The target was a bacterial DUF503 domain-containing protein: MRIAAITFRLHAPWVHSLKEKRMIVKSIIGKLQSRFHVSAAEIDEQDTHQIIVVGVAAIVPHNAQADSLMDKISRFVEENCEAEIIDEEREVR

The starting nanobody, numbered sequentially rather than by an antibody scheme, was: DVQLVESGGGLVQPGGSLRLSCAASESIAGIYALAWYRQGPGEQRELVAVIYRKGSTYYADSVKGRFTISRDNAKNMVYLLMSNLRPEDTAVYYCNRNERIPWGQGTQVTVSS

Computed backbone of the complex, before any changes:
């Protein structure tokens, strides 16, 4: 059993309020949870309006499935999030 | 790690143009975002422009319409085309990904008559 974990750092330069940020965060977390069997949450930079840091984690049987899932999640976020990905970090535990 | 080296700065008159270059030591095709920053005398470093992997861009209000960021993944280059330069554009310009340390040496742009 492995845990696949991804941290996304997202940039939303049009965001000027915490309310606007929260809407984007809720949207991408909801989409992730609806499409994949994952845990997802905002994990850092809560007070920075234009930077969003979202963590995503899932249980997978082997490293090959972890890599495949993480690739699918990354493409999904890039295609379905209003904010732009500026960095990601992956881990398999 | 990817090293980013800035070049192309110089002395230019107001209204002039310059193209800055940023050479990467490795492929940039997989890098989600690359950016230009600048730091004027006695000022904090500020974000100037971002180019994302998808090709979309962001510009600071102070440079919109005058500056153009681009990336050439085949050559591992990022460019900043600066037009209609003003004295307040005088700064050391830096290329970076996600504000990672260490910063490069930068390239000096001086706009003076």
């Amino acid at each position: 059993m492995r845990i696949a974990a991804i941290t996304f750092r997202l940039h939303a330069p049009w965001v000027h309020s915490l309310k606007e940020k929260r809407m984007i965060v809720k949207s991408i977390i909801g989409k992730l949870q609806s499409r994949f069997h994952v845990s997802a949450a905002e994990i850092d930079e809560q007070d920075t309006h234009q930077i969003i840091v979202v963590g995503v984690a899932a249980i997978v049987p082997h490293n090959a499935q972890a890599d495949s899932l993480m690739d699918k999640i990354s493409r999904f976020v890039e295609e379905n999030c209003e904010a732009e990905i500026i960095d990601e970090e992956r881990e398999v535990r | 790690d990817v090293q980013l080296v800035e070049s192309g700065g110089g002395l230019v008159q107001p209204g002039g143009s310059l193209r800055l270059s940023c050479a990467a030591s490795e492929s940039i095709a997989g890098i989600y975002a690359l950016a230009w920053y600048r730091q004027g005398p006695g000022e904090q470093r500020e974000l100037v422009a971002v180019i994302y992997r998808k090709g979309s861009t962001y510009y600071a209000d102070s440079v919109k319409g005058r500056f153009t960021i681009s990336r050439d993944n085949a050559k591992n280059m990022v460019y900043l085309l600066m037009s209609n330069l003003r004295p307040e554009d005088t700064a050391v310009y830096y290329c970076n990904r996600n504000e990672r340390i260490p910063w490069g040496q930068g390239t000096q742009v001086t706009v003076s008559s």

All structures and effects on binding described here were predicted by a model, and none was measured in a laboratory.

The first variant combined K54M and S56F in the nanobody's CDR2, and predicted affinity fell sharply. K54 had formed a salt bridge with target E84 and a hydrogen bond to the backbone of target E78, while S56 had hydrogen-bonded to E84. The variant could not be placed reliably, plausibly because neither hydrophobic replacement could supply those polar contacts.

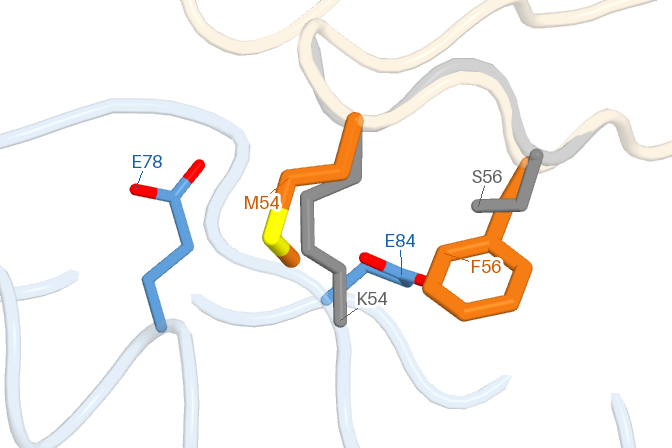
K54M and S56F near target E78 and E84, with old side chains in gray, new ones in orange and target residues in blue. These views use one predicted model apiece and draw its polar contacts as dashes; the text counts only contacts that most of the models share.

Y32R in CDR1 and Y52R in CDR2 made predicted binding much weaker than the starting design's. Y32 had lain along target residues I85 to E88, and Y52 had hydrogen-bonded to target H11 while resting against E84 and I86. No clear binding mode remained, suggesting that positive charge could not replace aromatic packing, even on an acidic surface.

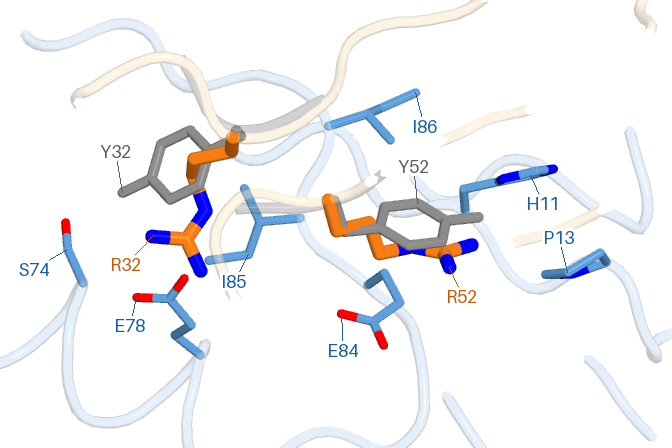
Y32R and Y52R with target H11, E78, E84 and I86.

With Y52S and Y58W, both in CDR2, the modelled interaction also got far weaker. Serine was probably too short to span target H11 and I86, and tryptophan may have fitted poorly where Y58 had met target P13. The complex was too uncertain to check either idea.

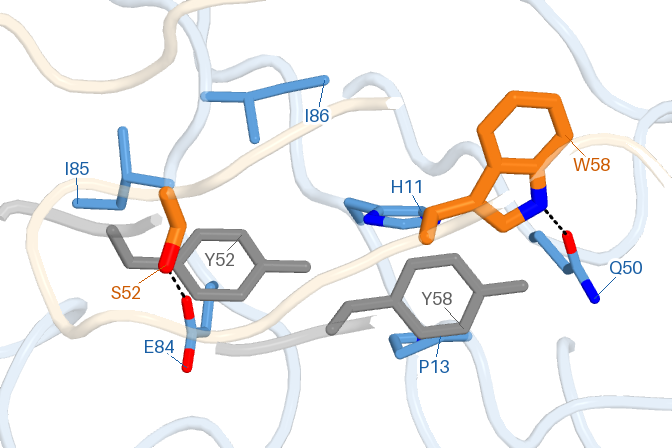
Y52S and Y58W beside target H11, P13, E84 and I86.

Pairing A33W in CDR1 with N98Y in CDR3 decreased predicted affinity. W33 kept alanine's contact with target I86 and reached H11 as well. Y98 packed against target R9 and I86, but gave up asparagine's hydrogen bonds to R9 and D87. The extra packing apparently did not offset the lost bonds or the added bulk.

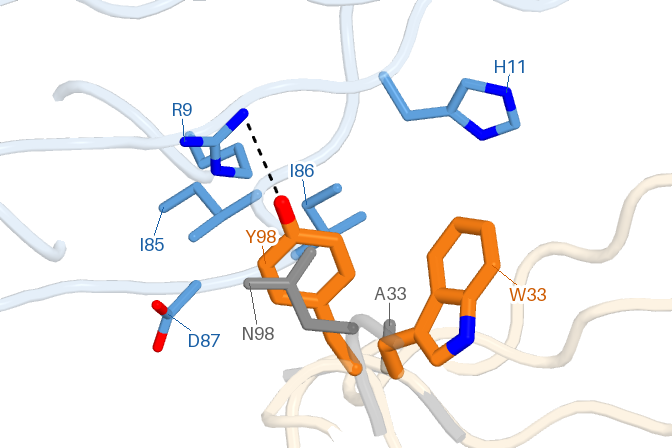
A33W and N98Y among target R9, H11, I86 and D87.

A33I, together with R100I in CDR3, was predicted to diminish binding. I33 touched target H11 and I86, while I100 lost the salt bridge to target D87. The nanobody shifted, bringing Y52 against target H11 and Y58 against target W14, but separating Y32 from target E88 and breaking the salt bridge between R53 and target E78. Those losses probably outweighed the gains.

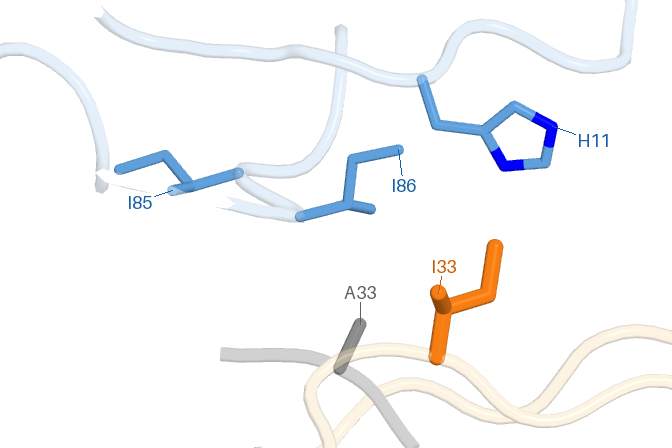
A33I next to target H11, I85 and I86.

Y32F in CDR1 and R97K in CDR3 left predicted affinity about the same, so the starting design was kept. F32 still covered target I85 to E88 without tyrosine's hydrogen bond to E88, suggesting that the hydroxyl was dispensable. R97 had only grazed target D87, K97 found no lasting partner, and the nanobody's R100 gained a contact with target R9.

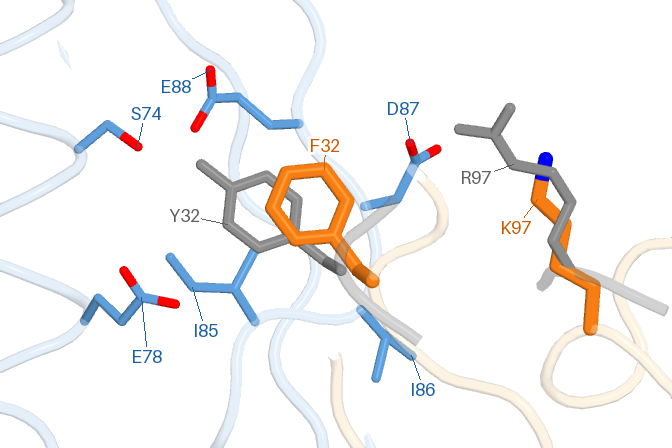
Y32F and R97K along target I85, I86, D87 and E88.

After K54D and Y58K in CDR2, predicted affinity fell steeply, and no dependable complex emerged. Aspartate put a negative charge where lysine had engaged target E78 and E84, making repulsion a likely cause. Y58K also removed the ring that had rested on target P13.

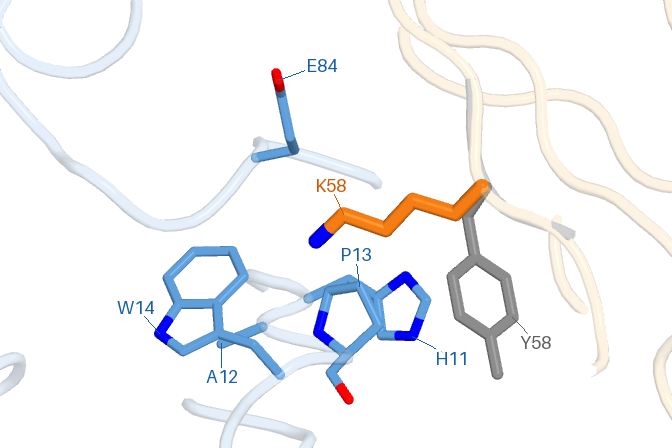
Y58K near target H11, P13 and W14.

The combination of G30S in CDR1 with Y52F and K54R gave much weaker predicted binding, with no settled orientation. G30 had made no stable target contact, and K54R preserved the charge. Y52F removed the hydroxyl that could bond to target H11, making it a reasonable suspect, though it was not tested alone.

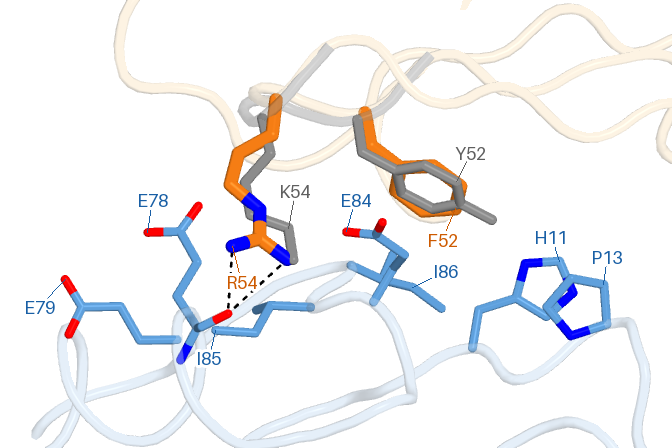
Y52F and K54R with target H11, E78, E84 and I86.

With Y58H in CDR2 and N98W in CDR3, predicted affinity rose, and this became the best design so far. H58 maintained the contact with target P13. W98 traded hydrogen bonds to target R9 and D87 for packing against H11, I51 and I86. The broad indole ring plausibly suited this partly hydrophobic patch, although H58 may have contributed too.

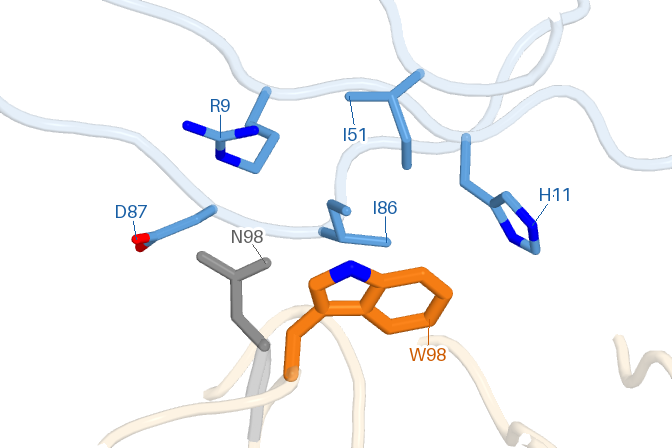
N98W among target R9, H11, I51, I86 and D87.

Adding S56D and R97E to that design made the modelled interaction far weaker and left its geometry unresolved. S56 had hydrogen-bonded to target E84, which aspartate would probably repel. R97 had only brushed target I86, but reversing its charge near target D87 may have compounded the problem.

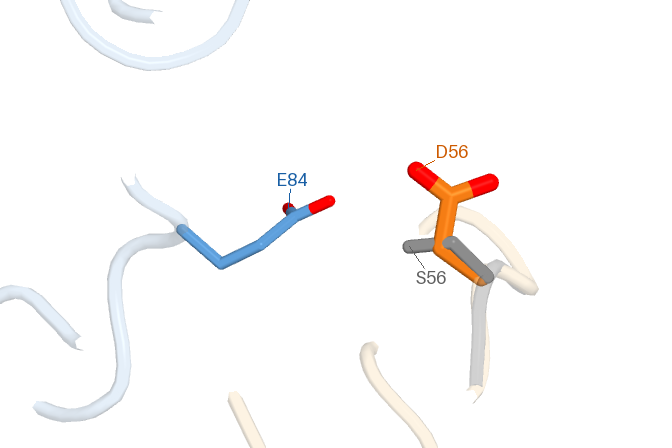
S56D beside target E84.

Y32F, A33L and Y52T together greatly decreased predicted affinity. All three original residues had packed against target I86, and the variant had no trustworthy fit. Since Y32F had been tolerated earlier, the likelier causes were crowding by leucine and the loss of the Y52 ring and its bond to target H11.

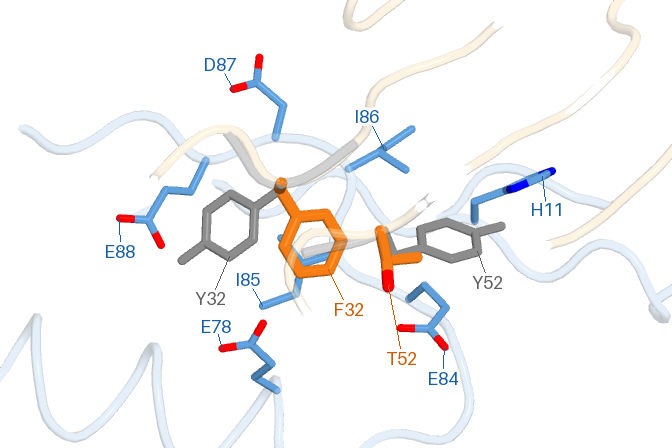
Y32F and Y52T with target H11, E84, I86 and E88.

Y32D with H58V was predicted to diminish binding severely, leaving the nanobody's position unclear. Both mutations removed rings, one from the target's I85 to E88 stretch and one from its P13. Aspartate may also have been repelled by target D87 and E88.

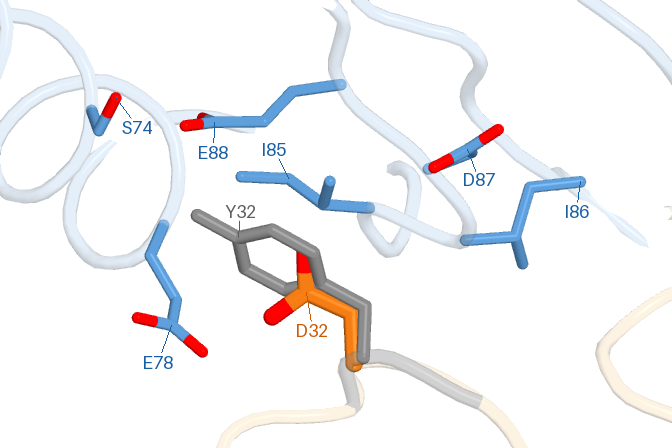
Y32D near target I85, I86, D87 and E88.

When Y52V and S56D were combined in CDR2, predicted binding was again much weaker. No convincing arrangement was found, but both original residues had contacted target E84. Valine could not reproduce tyrosine's hydrogen bond to target H11, and aspartate presumably set like charges side by side.

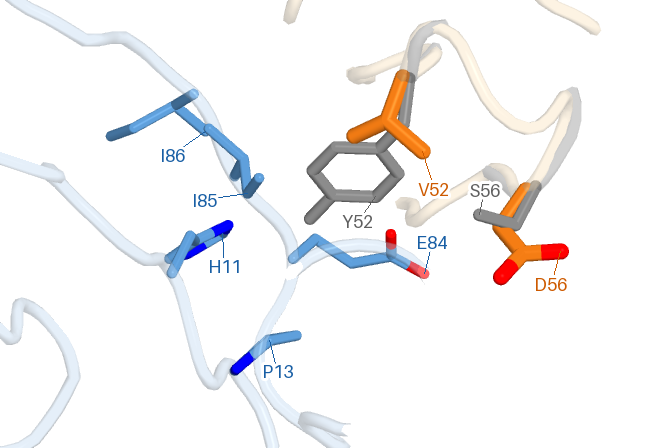
Y52V and S56D beside target H11, E84 and I86.

V50E in CDR2, with R97I and R100V in CDR3, caused a large fall in predicted affinity. V50 and R97 had made only glancing contacts with target H11 and I86, respectively, whereas R100 had formed a salt bridge with target D87. The variant could not be positioned with confidence, perhaps because removing two positive charges and adding a negative one suited this acidic surface poorly.

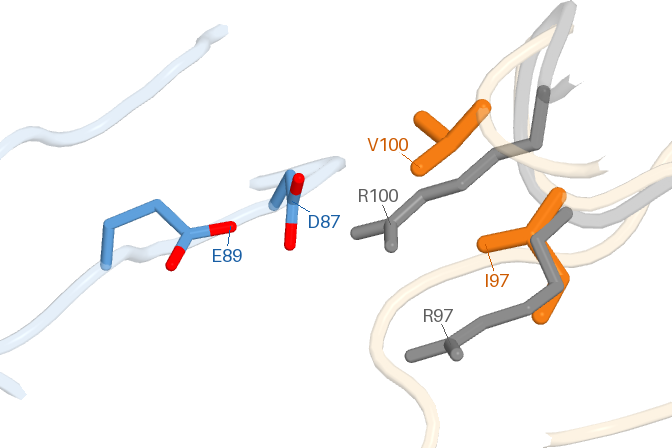
R97I and R100V with target D87 and E89.

V50I and S56N, both in CDR2, increased predicted affinity and were carried forward. I50 lightly touched target I86 as well as H11. N56 kept the hydrogen bond to target E84 and also packed against it. Each slightly larger side chain seemed to fill space while preserving the original chemistry, though their contributions could not be separated.

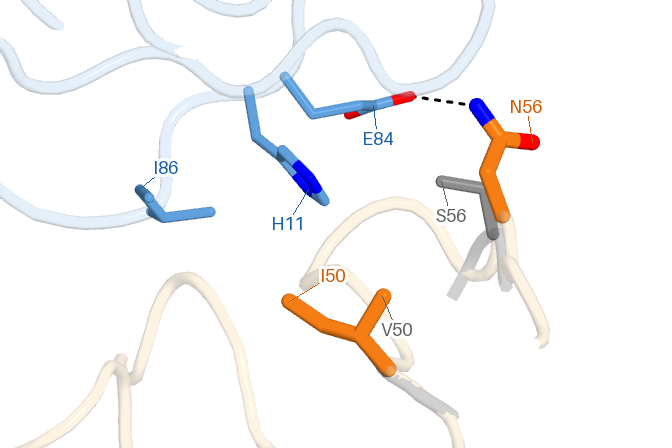
V50I and S56N near target H11, E84 and I86.

On this new background, Y52F and R100A made the modelled interaction much weaker, with no well-defined complex. Phenylalanine retained the ring but lacked a hydroxyl for target H11, and alanine could not form a salt bridge with target D87. Either loss could have been responsible.

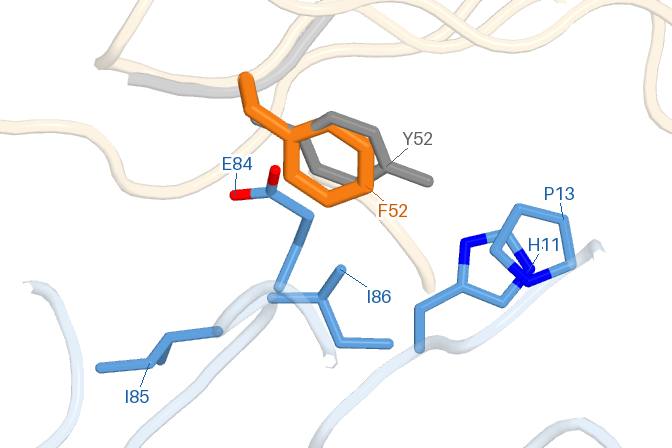
Y52F beside target H11, E84 and I86.

Y52S, N56S and R100M lowered predicted affinity sharply. The reversion to S56 restored a previously workable partner for target E84. The lack of a credible binding mode therefore more likely reflected losing the Y52 contacts, the R100 charge opposite target D87, or both.

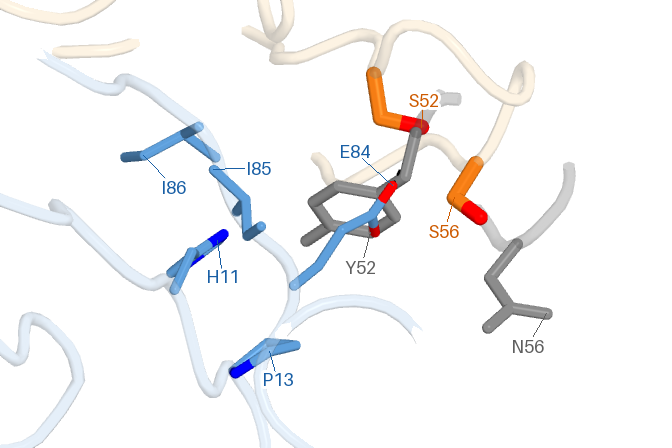
Y52S and N56S with target H11, P13, E84 and I86.

I31K, K54R and R100K, one in each CDR, were predicted to boost binding and gave the best design so far. R54 retained lysine's contacts with target E78 and E84 and added packing against E84. K100 formed salt bridges with both target D87 and E89. Neither I31 nor K31 had a steady partner, so contacts did not explain any effect there.

Elsewhere, Y52 gained packing against target H11, and R53 gained a hydrogen bond to target S74 and contact with I85. Y32 lost its packing against target I85 and I86 and its hydrogen bond to E88. Closer engagement of the acidic residues may have outweighed those losses.

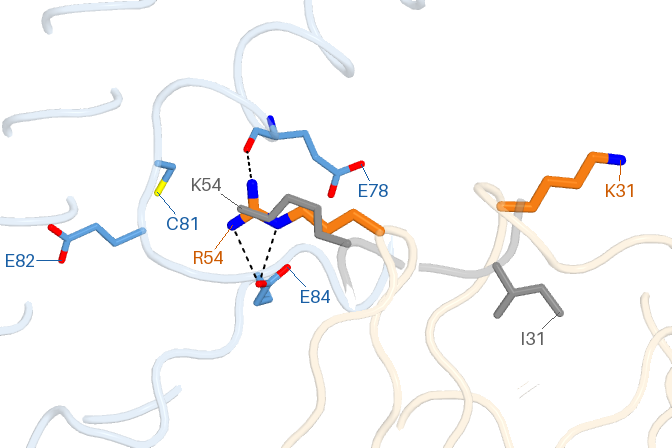
I31K and K54R, shown with target E78, C81, E82 and E84.

With Y52F and W98N added, predicted affinity fell heavily, and the complex became uncertain. The reversion removed tryptophan's packing against target R9, H11, I51 and I86. Because N98 had supported a defined complex in the starting design, losing the Y52 hydrogen bond to target H11 probably contributed as well.

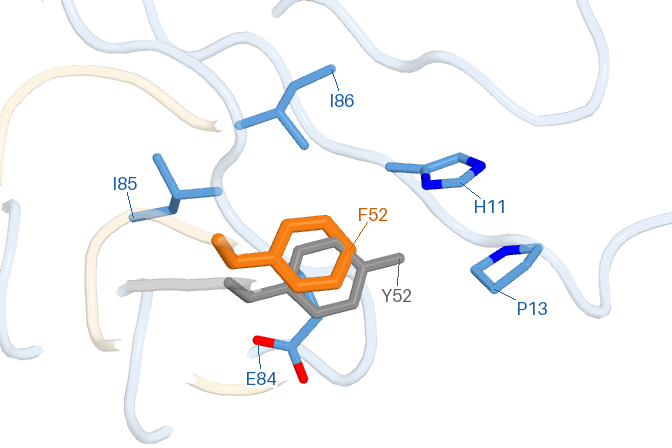
Y52F near target H11, P13, E84 and I86.

The best design overall carried I31K, V50I, K54R, S56N, Y58H, N98W and R100K. Its interface was modelled with confidence, and its predicted binding was far stronger than at the start.

Its sequence was: DVQLVESGGGLVQPGGSLRLSCAASESIAGKYALAWYRQGPGEQRELVAIIYRRGNTHYADSVKGRFTISRDNAKNMVYLLMSNLRPEDTAVYYCNRWEKIPWGQGTQVTVSS

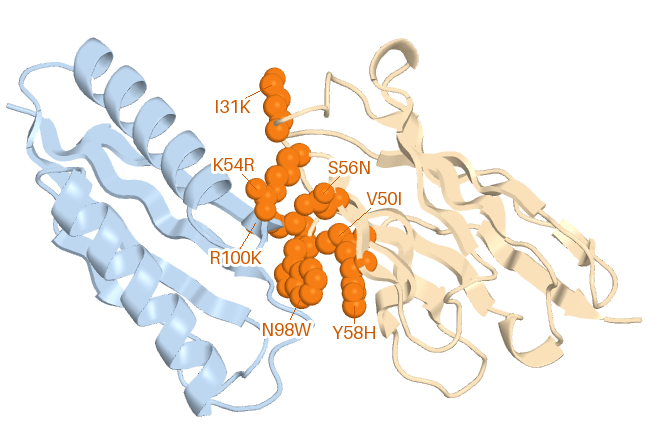
The final complex, with the target in pale blue, the nanobody in pale orange and side chains that differ from the start as orange spheres.

The predictions favored a binder with aromatic side chains over target H11 and I86. Y52 supplied both a ring and a hydrogen bond, and W98 extended the packing to target R9 and I51. Every variant that replaced Y52, even with phenylalanine, had much weaker predicted binding, although each carried other mutations too. Around this center, the preferred residues were a small alanine at 33, a hydrophobic residue at 50, a neutral hydrogen-bond donor at 56 for target E84, and a ring at 58 for target P13.

They also favored positive side chains opposite the target's acids: R53 for E78 and E88, R54 for E84, R97 for D87, and K100 for D87 and E89. Judging from these combined mutations, the changes to avoid were replacing Y52, enlarging A33, putting a charge at 32, removing the positive charge at 54 or 100, and introducing acidic residues at 50, 54, 56 or 97.